The target is the IIA component of a glucose-subfamily PTS system from Bacillota.

Target sequence: MIKIFKSLKNNQKNTNNVYAVVNGVSFNLEYVDDNVFSKKVMGEGVAIVPTSSEVCAPCAGVLTTLFPTGHAFGITRDDGVEILVHIGLDTVNLKGKGFTILKKKNQKVGAGEKIIKLDLNYLRNENIDYTIMIVFLDTKGKTLKLEKYGKVTAGKSIITVM

Starting nanobody, numbered sequentially along the chain: DVQLVESGGGLVQAGGSLRLSCAASGFTDRDLAMYWGRQAPGKGREWVSGINIDGDRTAYASSVKGRFTISRDNAKNTLYLQMNNLKPEDTALYYCARISFVESIGLPTYWGQGTQVTVSS

Here is the predicted structure of the unmutated complex.
Amino acid sequence: MIKIFKSLKNNQKNTNNVYAVVNGVSFNLEYVDDNVFSKKVMGEGVAIVPTSSEVCAPCAGVLTTLFPTGHAFGITRDDGVEILVHIGLDTVNLKGKGFTILKKKNQKVGAGEKIIKLDLNYLRNENIDYTIMIVFLDTKGKTLKLEKYGKVTAGKSIITVM
Amino acid sequence: DVQLVESGGGLVQAGGSLRLSCAASGFTDRDLAMYWGRQAPGKGREWVSGINIDGDRTAYASSVKGRFTISRDNAKNTLYLQMNNLKPEDTALYYCARISFVESIGLPTYWGQGTQVTVSS
Repeated sequence: MIKIFKSLKNNQKNTNNVYAVVNGVSFNLEYVDDNVFSKKVMGEGVAIVPTSSEVCAPCAGVLTTLFPTGHAFGITRDDGVEILVHIGLDTVNLKGKGFTILKKKNQKVGAGEKIIKLDLNYLRNENIDYTIMIVFLDTKGKTLKLEKYGKVTAGKSIITVM
Repeated sequence: DVQLVESGGGLVQAGGSLRLSCAASGFTDRDLAMYWGRQAPGKGREWVSGINIDGDRTAYASSVKGRFTISRDNAKNTLYLQMNNLKPEDTALYYCARISFVESIGLPTYWGQGTQVTVSS
């Protein structure tokens, strides 16, 4: 009984909350050094400078986008909300170097499940801006409430409430 | 092969207007965003304006806001930049760019060759 009640509560939280995808420091997307992200052309979002190497799912859903390069992935929630997680700036040009894919496209995942592993030493040595952008491509008309910026923990810190 | 081709540049008097076009061809995937950039002689590249696939999210650099209008016609696969009240400092090579969803590659950015805009005093 207690496990069933906790499971129902967790499902409610996963549906409404979007979590940090990595340990790090979150900040306003407007300060990302790329105008397509910072001007929010693709949507509202949050940026995180990672301090850990495992990038996790920000919410429960289906991995409807998972590029073989591993520099970005997309999750579609059961309510249709679409979230893009983009790792770094211009990182498509790395052609997969520095990224290890841990899941399969169209796999169902929960918040905090590990999706991509980063080689932070490689990215640092290549002088790559590895800031992670979490962008809401389609909110399905839901209102986003951005949470307080600062230190975040993967899969635990709430970055937005819908 | 994918291609972005800009047109509509030219010589224009200060205070005048030009409309740039960027024809996209060969793309089989949808884009996330398209944008205009420019590069003036002796200066770095400057982001000018961007638009999402649906056309309902637009953004402008502060130097052009209120004077330039970005738009797109998805049926024609064409991106536009209406440039009004042109100033000599708008003189630059204008290029379009597209951030595409390409399943086999990821999110590459494709670039056009550019079209020259020269604004005389």

All structures and effects on binding described here are computational predictions, not measurements.

## Design 1

The binder variant p.Val102Ile/p.Ile105Leu comes out level with the starting baseline in the prediction and is not kept. In CDR3, residue 102 grazes target Phe67 either way. Residue 105 gives up a backbone hydrogen bond to target Thr69 and only brushes Val92, suggesting that this bond is dispensable.

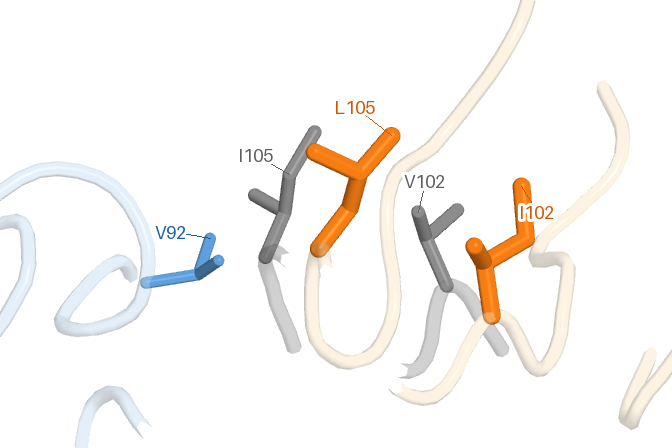
Binder changes p.Val102Ile/p.Ile105Leu are shown with target Val92, with old side chains gray, new ones orange and the target blue. In every panel, a dashed line is a polar contact in that particular model; only those that persist from model to model count as bonds in the text.

## Design 2

The prediction is essentially unmoved by p.Phe101Thr/p.Gly106Arg, and the baseline stays. The smaller Thr101 holds target Thr65 but loses Phe67, while Arg106 lacks even the glycine's faint contacts. Binder Leu107 also stops packing against target Phe67 and Leu84. The contacts do not explain why these losses are tolerated.

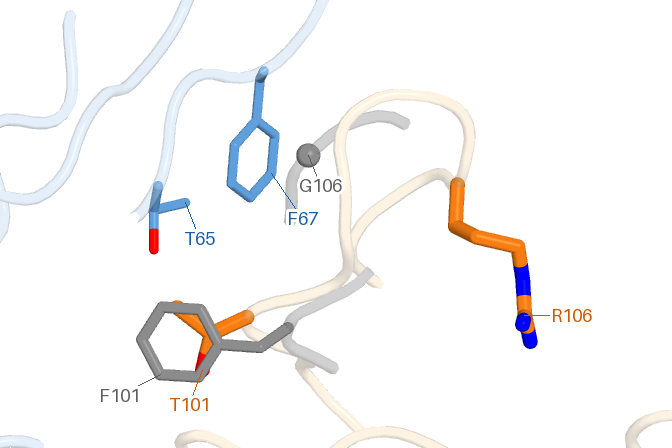
Changes p.Phe101Thr/p.Gly106Arg appear with target Thr65 and Phe67, the old binder overlaid on the new pose.

## Design 3

With p.Ala33Pro/p.Tyr35Trp, the binder comes out far behind in the prediction and cannot be placed reliably. In the baseline's CDR1, Ala33 skims target Val36, Val41 and Met42, and Tyr35 rests against Val36. Proline may distort the backbone, or tryptophan may crowd this hydrophobic patch.

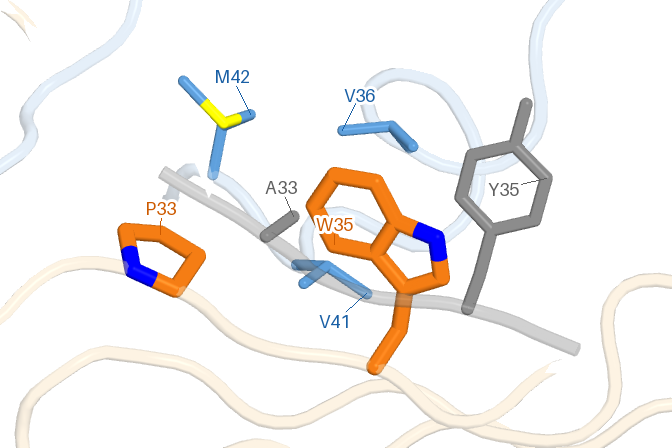
Changes p.Ala33Pro/p.Tyr35Trp appear with target Val36, Val41 and Met42.

## Design 4

The CDR2 pair p.Arg57Ala/p.Ala59Ser ties with the baseline in the prediction and is set aside. Truncating Arg57 removes a hydrogen bond to the target's Lys40 backbone and packing against Val41 and Gly43. Ser59 meets target Lys39 more lightly than alanine does. Binder Tyr35 and Leu107 also lose contacts, but Ala33 settles against target Val41, which may partly compensate.

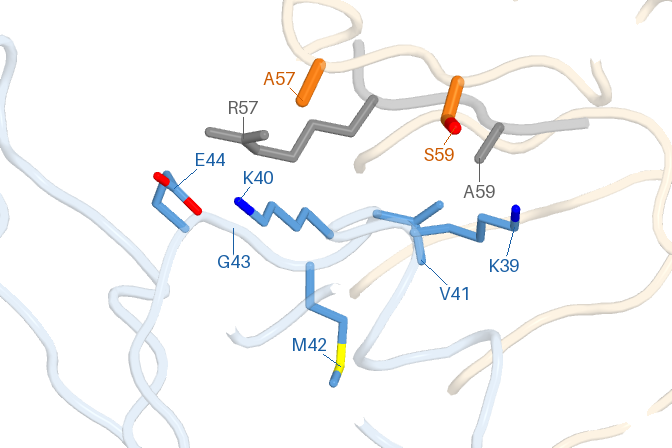
Changes p.Arg57Ala/p.Ala59Ser appear with target Lys39 through Glu44.

## Design 5

Combining p.Arg57Phe/p.Phe101Leu also gives a predicted tie, leaving the baseline in place. Phe57 leans on target Lys40 without arginine's hydrogen bond, and neighbouring binder contacts shift toward target Val41 and Met42. Leu101 preserves the packing against target Thr65 and Phe67, so an aromatic ring seems unnecessary there.

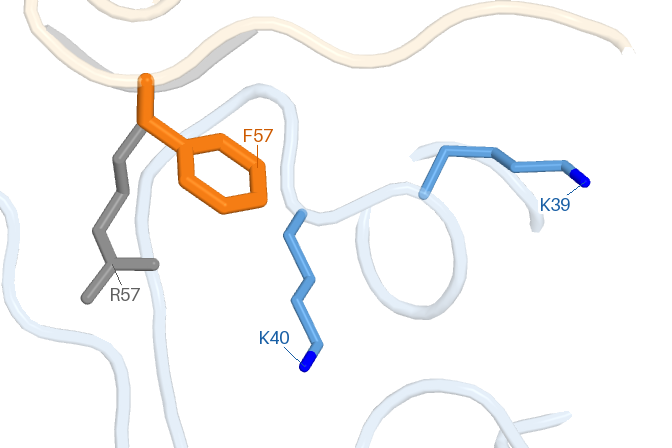
Change p.Arg57Phe appears with target Lys39 and Lys40, the old binder overlaid on the new pose.

## Design 6

The prediction puts p.Gly50Tyr/p.Phe101Met far behind, with no dependable binding mode. In the baseline, Gly50 just reaches target Val41, and Phe101 lies against target Thr65 and Phe67. A tyrosine may not fit where glycine sits, although this pair alone cannot separate the two changes.

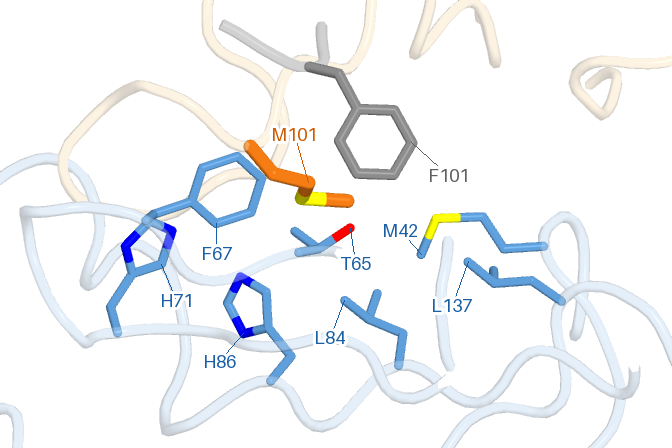
Change p.Phe101Met is overlaid on the earlier pose, with target residues including Thr65, Phe67 and Leu84.

## Design 7

Variant p.Asp54Lys/p.Phe101Met comes out even in the prediction and is not adopted. Whereas Asp54 has no stable partner, Lys54 forms a salt bridge with target Asp138, without evident net benefit. Met101 retains the packing against target Thr65 and Phe67. Its tolerance here points to Tyr50 as the likelier problem in design 6.

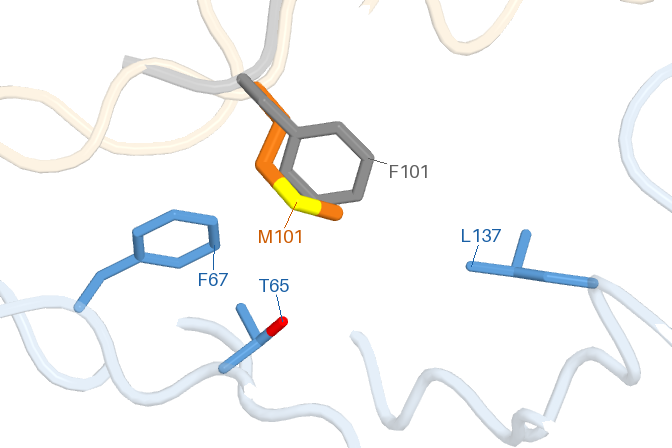
Change p.Phe101Met appears with target Thr65, Phe67 and Leu137.

## Design 8

Introducing p.Arg57Trp/p.Ser104Gly leaves the binder far behind in the prediction, its placement uncertain. Baseline Arg57 lies along target Lys40, Val41 and Gly43, while Ser104 brushes target Pro68. Since alanine and phenylalanine are tolerated at 57, losing arginine is an unlikely explanation by itself. Tryptophan may be too bulky, or glycine may loosen CDR3.

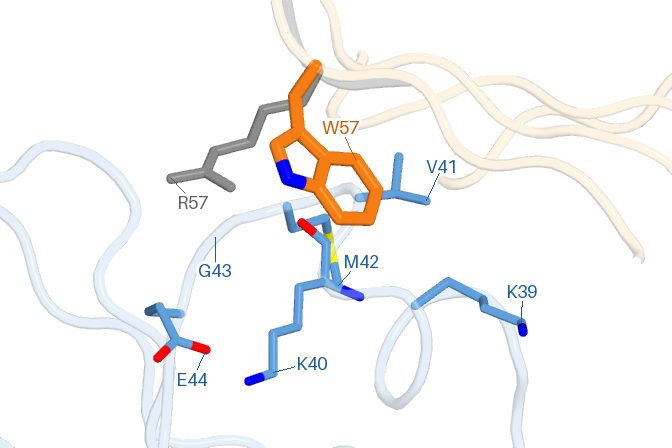
Change p.Arg57Trp is overlaid on the earlier pose, with target Lys39 through Glu44.

## Design 9

The pair p.Gly50Phe/p.Arg57Phe falls far behind in the prediction and yields no trustworthy complex. Both original residues sit by target Val41, but Phe57 is tolerated in design 5. Together with design 6, this suggests that binder position 50 has no room for an aromatic ring.

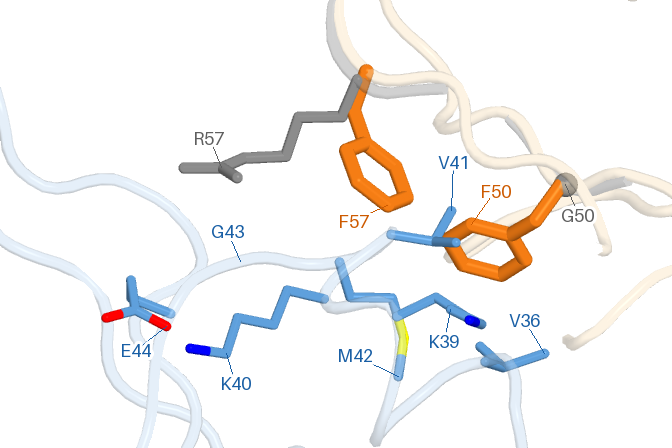
Changes p.Gly50Phe/p.Arg57Phe are overlaid on the earlier pose, with target Val36 and Lys39 through Glu44.

## Design 10

In CDR3, p.Ser100Thr/p.Phe101Met comes out ahead in the prediction and becomes the baseline. Residue 100 has no lasting target contact before or after, and Met101 meets target Thr65 and Phe67 as phenylalanine does. These contacts do not explain the gain. The β-branched threonine may steady the loop, but neither change is tested alone.

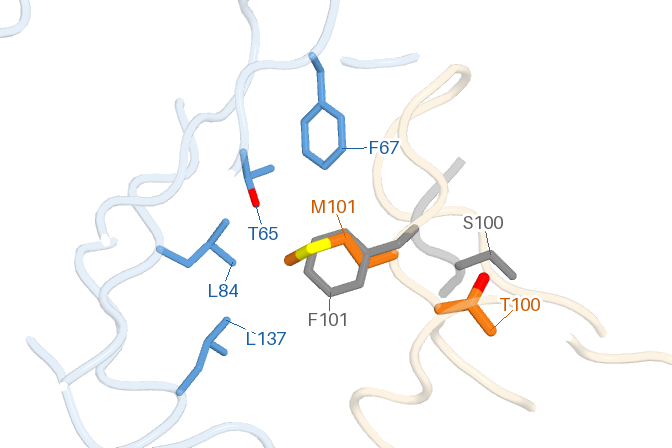
Changes p.Ser100Thr/p.Phe101Met appear with target Thr65, Phe67, Leu84 and Leu137.

## Design 11

Against the new baseline, p.Ile99Leu/p.Ile105Asn comes out behind in the prediction. Residue 99 moves from target Val36 to Met42, and Asn105 loses isoleucine's light contacts with target Thr69, His71 and Val92. The salt bridge from binder Glu103 to target Lys105 disappears, as does Leu107's packing against target Phe67, suggesting a wider disturbance of CDR3.

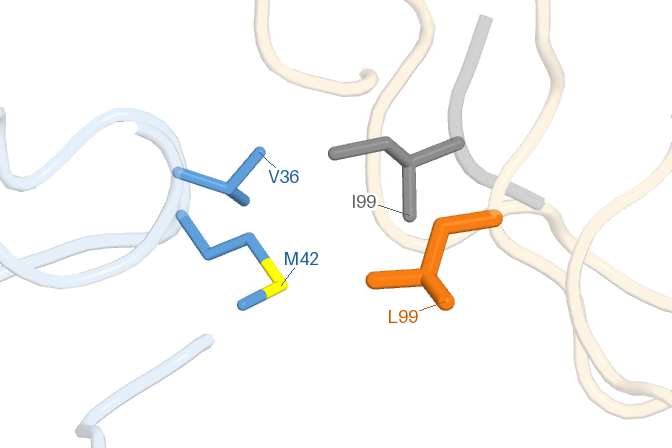
Change p.Ile99Leu appears with target Val36 and Met42.

## Design 12

Shortening two leucines with p.Leu32Val/p.Leu107Ala puts the binder far behind in the prediction. Val32 still rests against target Met42. Ala107, however, only grazes target Val92, whereas leucine fits against Phe67, Leu84 and His86. Vacating that largely nonpolar surface is the more plausible cause.

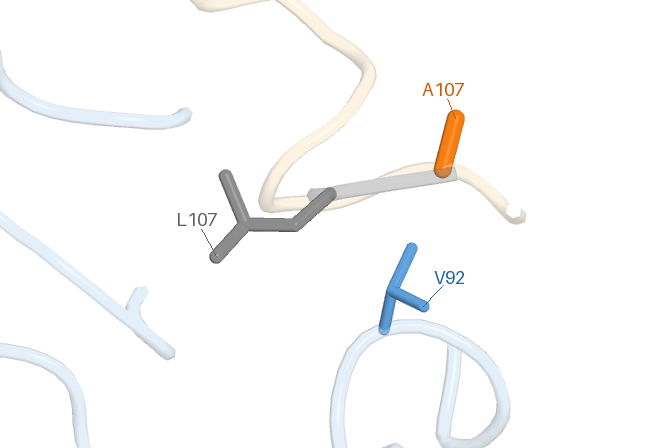
Change p.Leu107Ala appears with target Val92, the old binder overlaid on the new pose.

## Design 13

The prediction places p.Tyr35Trp/p.Ile51Trp behind the baseline. Trp35 keeps target Val36 and adds Val41, which residue 51 only skims in either form. Binder Arg57 loses its packing against that valine, and binder Asp54 approaches the like-charged target Asp138. Crowding and repulsion may outweigh the added hydrophobic contact.

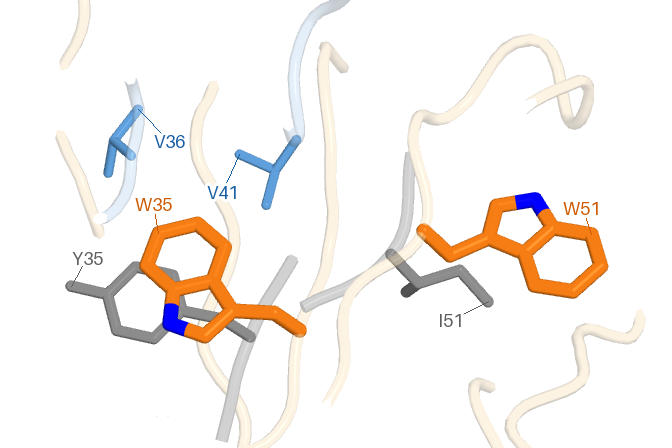
Changes p.Tyr35Trp/p.Ile51Trp appear with target Val36 and Val41.

## Design 14

With p.Glu103Lys/p.Gly106Met, the design comes out behind in the prediction. Met106 reaches target Asp34, Phe37 and Leu89, where glycine merely brushes Phe67 and His71. Reversing the charge at binder position 103 removes the salt bridge to target Lys105, a loss that the new packing may fail to offset.

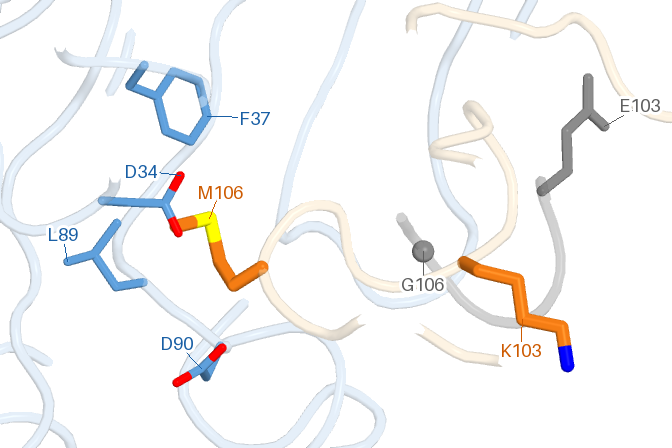
Changes p.Glu103Lys/p.Gly106Met appear with target Asp34, Phe37, Leu89 and Asp90, the old binder overlaid on the new pose.

## Design 15

Variant p.Asn52Leu/p.Leu107Asp lands far behind in the prediction, with no reliable docking position. Baseline Asn52 has only a glancing contact with target Val41, whereas Leu107 nestles against target Phe67, Leu84 and His86. Burying a carboxylate there is probably costly, consistent with design 12, although Leu52 may contribute.

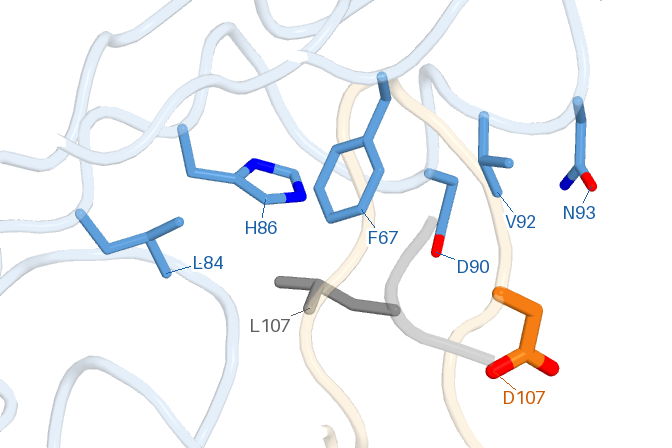
Change p.Leu107Asp is overlaid on the earlier pose, with target residues including Phe67, Leu84 and His86.

## Design 16

The pair p.Asp29Gly/p.Ile99Val moves ahead in the prediction and is carried forward. Residue 29 in CDR1 has no stable target contact either way. Val99 keeps the packing against target Val36, and binder Ile105 regains its backbone hydrogen bond to target Thr69. The smaller valine may seat CDR3 better, but its effect cannot be separated from that of Gly29.

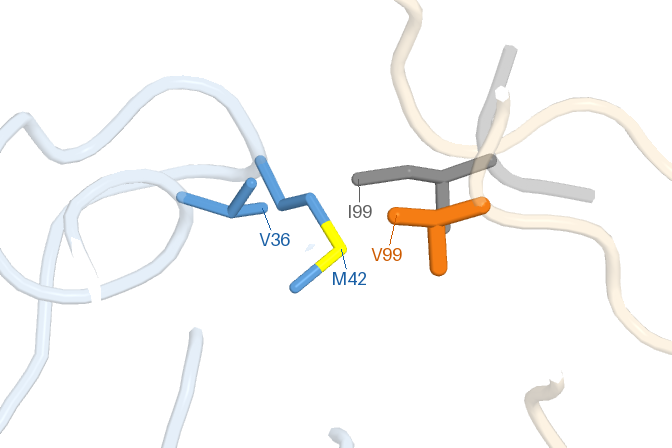
Change p.Ile99Val appears with target Val36 and Met42.

## Design 17

Adding p.Thr58Ile/p.Pro108Ile brings the design out ahead in the prediction, and it becomes the baseline. Neither isoleucine engages the target consistently, and the proline's contact with target Val92 is lost. Binder Leu107 gains target Phe37 and Met42, and Ala33 gains target Val41, while binder Tyr35, Trp47 and Ala59 shed contacts. The benefit may be indirect, perhaps through a resettled CDR3.

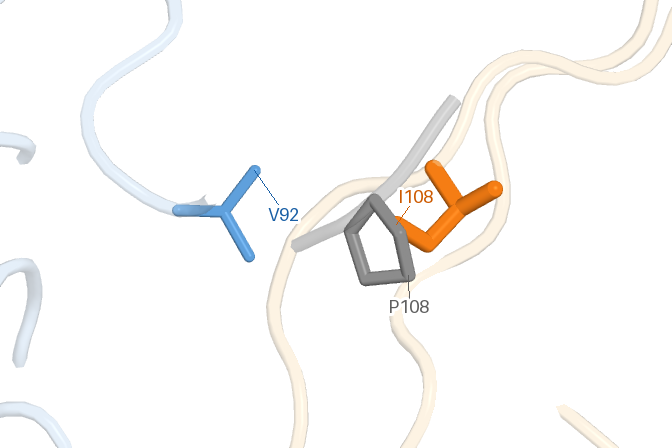
Change p.Pro108Ile appears with target Val92.

## Design 18

In the prediction, p.Arg30Tyr/p.Ile51Leu comes out far behind. Baseline Arg30 forms a salt bridge with target Glu82, which the neutral tyrosine only brushes. Residue 51 still skims target Val41. Binder Ala33 and Leu107 lose their packing against target Val41 and Leu84, respectively, although Met101 gains target Thr65. The lost charge pair is a plausible cause, but it is not isolated.

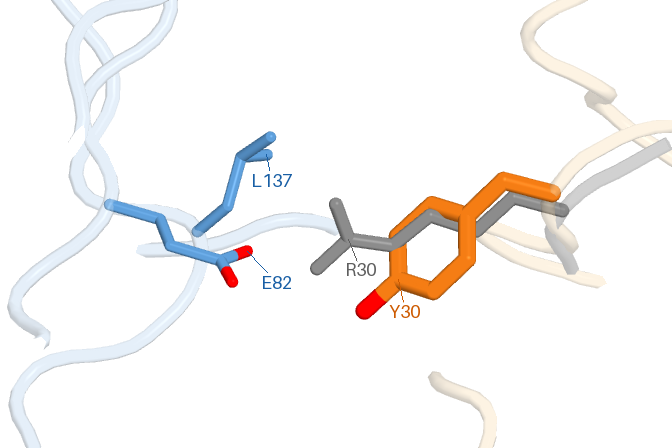
Change p.Arg30Tyr appears with target Glu82 and Leu137.

## Final design and target preferences

Design 17 is the best overall and comes out far ahead of the start in the prediction, with a confidently modelled interface. It carries p.Asp29Gly/p.Thr58Ile/p.Ile99Val/p.Ser100Thr/p.Phe101Met/p.Pro108Ile.

Final sequence: DVQLVESGGGLVQAGGSLRLSCAASGFTGRDLAMYWGRQAPGKGREWVSGINIDGDRIAYASSVKGRFTISRDNAKNTLYLQMNNLKPEDTALYYCARVTMVESIGLITYWGQGTQVTVSS

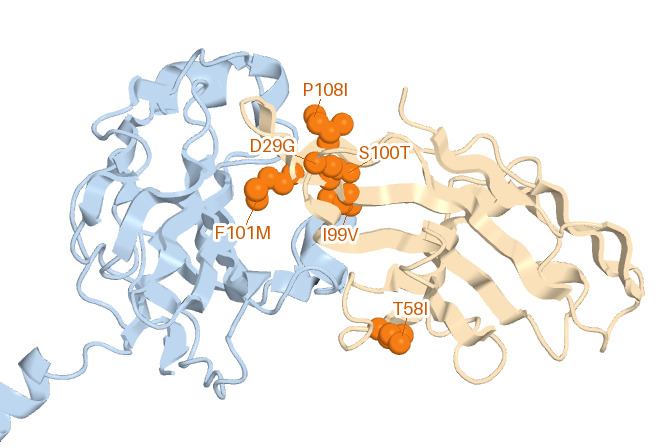
The final complex shows the target in pale blue and the binder in pale orange, with side chains that differ from the start as orange spheres.

The predictions favor a hydrophobic interface supported by complementary charges. Binder Leu107 appears central, covering target Phe37, Met42, Leu84 and His86. Nonpolar side chains of small to moderate size suit the surrounding sites: binder Val99 on target Val36, Met101 on Phe67, Leu32 on Met42 and Leu137, and Ala33 on Val41. Framework Trp47 lies against target Asn35 and Lys39. A positive residue at binder position 30 and a negative one at 103 match target Glu82 and Lys105. Binder Arg57 follows target Val41 through Gly43 and hydrogen-bonds to the Met42 backbone, although earlier designs tolerate alanine or phenylalanine there.

Because all changes come in pairs, preferences at single positions remain inferences. The predictions disfavor designs with a small or charged residue at 107, an aromatic ring at 50, or a replacement that removes the charge match at 30 or 103. They also disfavor those adding tryptophan at 35, 51 or 57, favoring instead a compact binder surface around target Val41.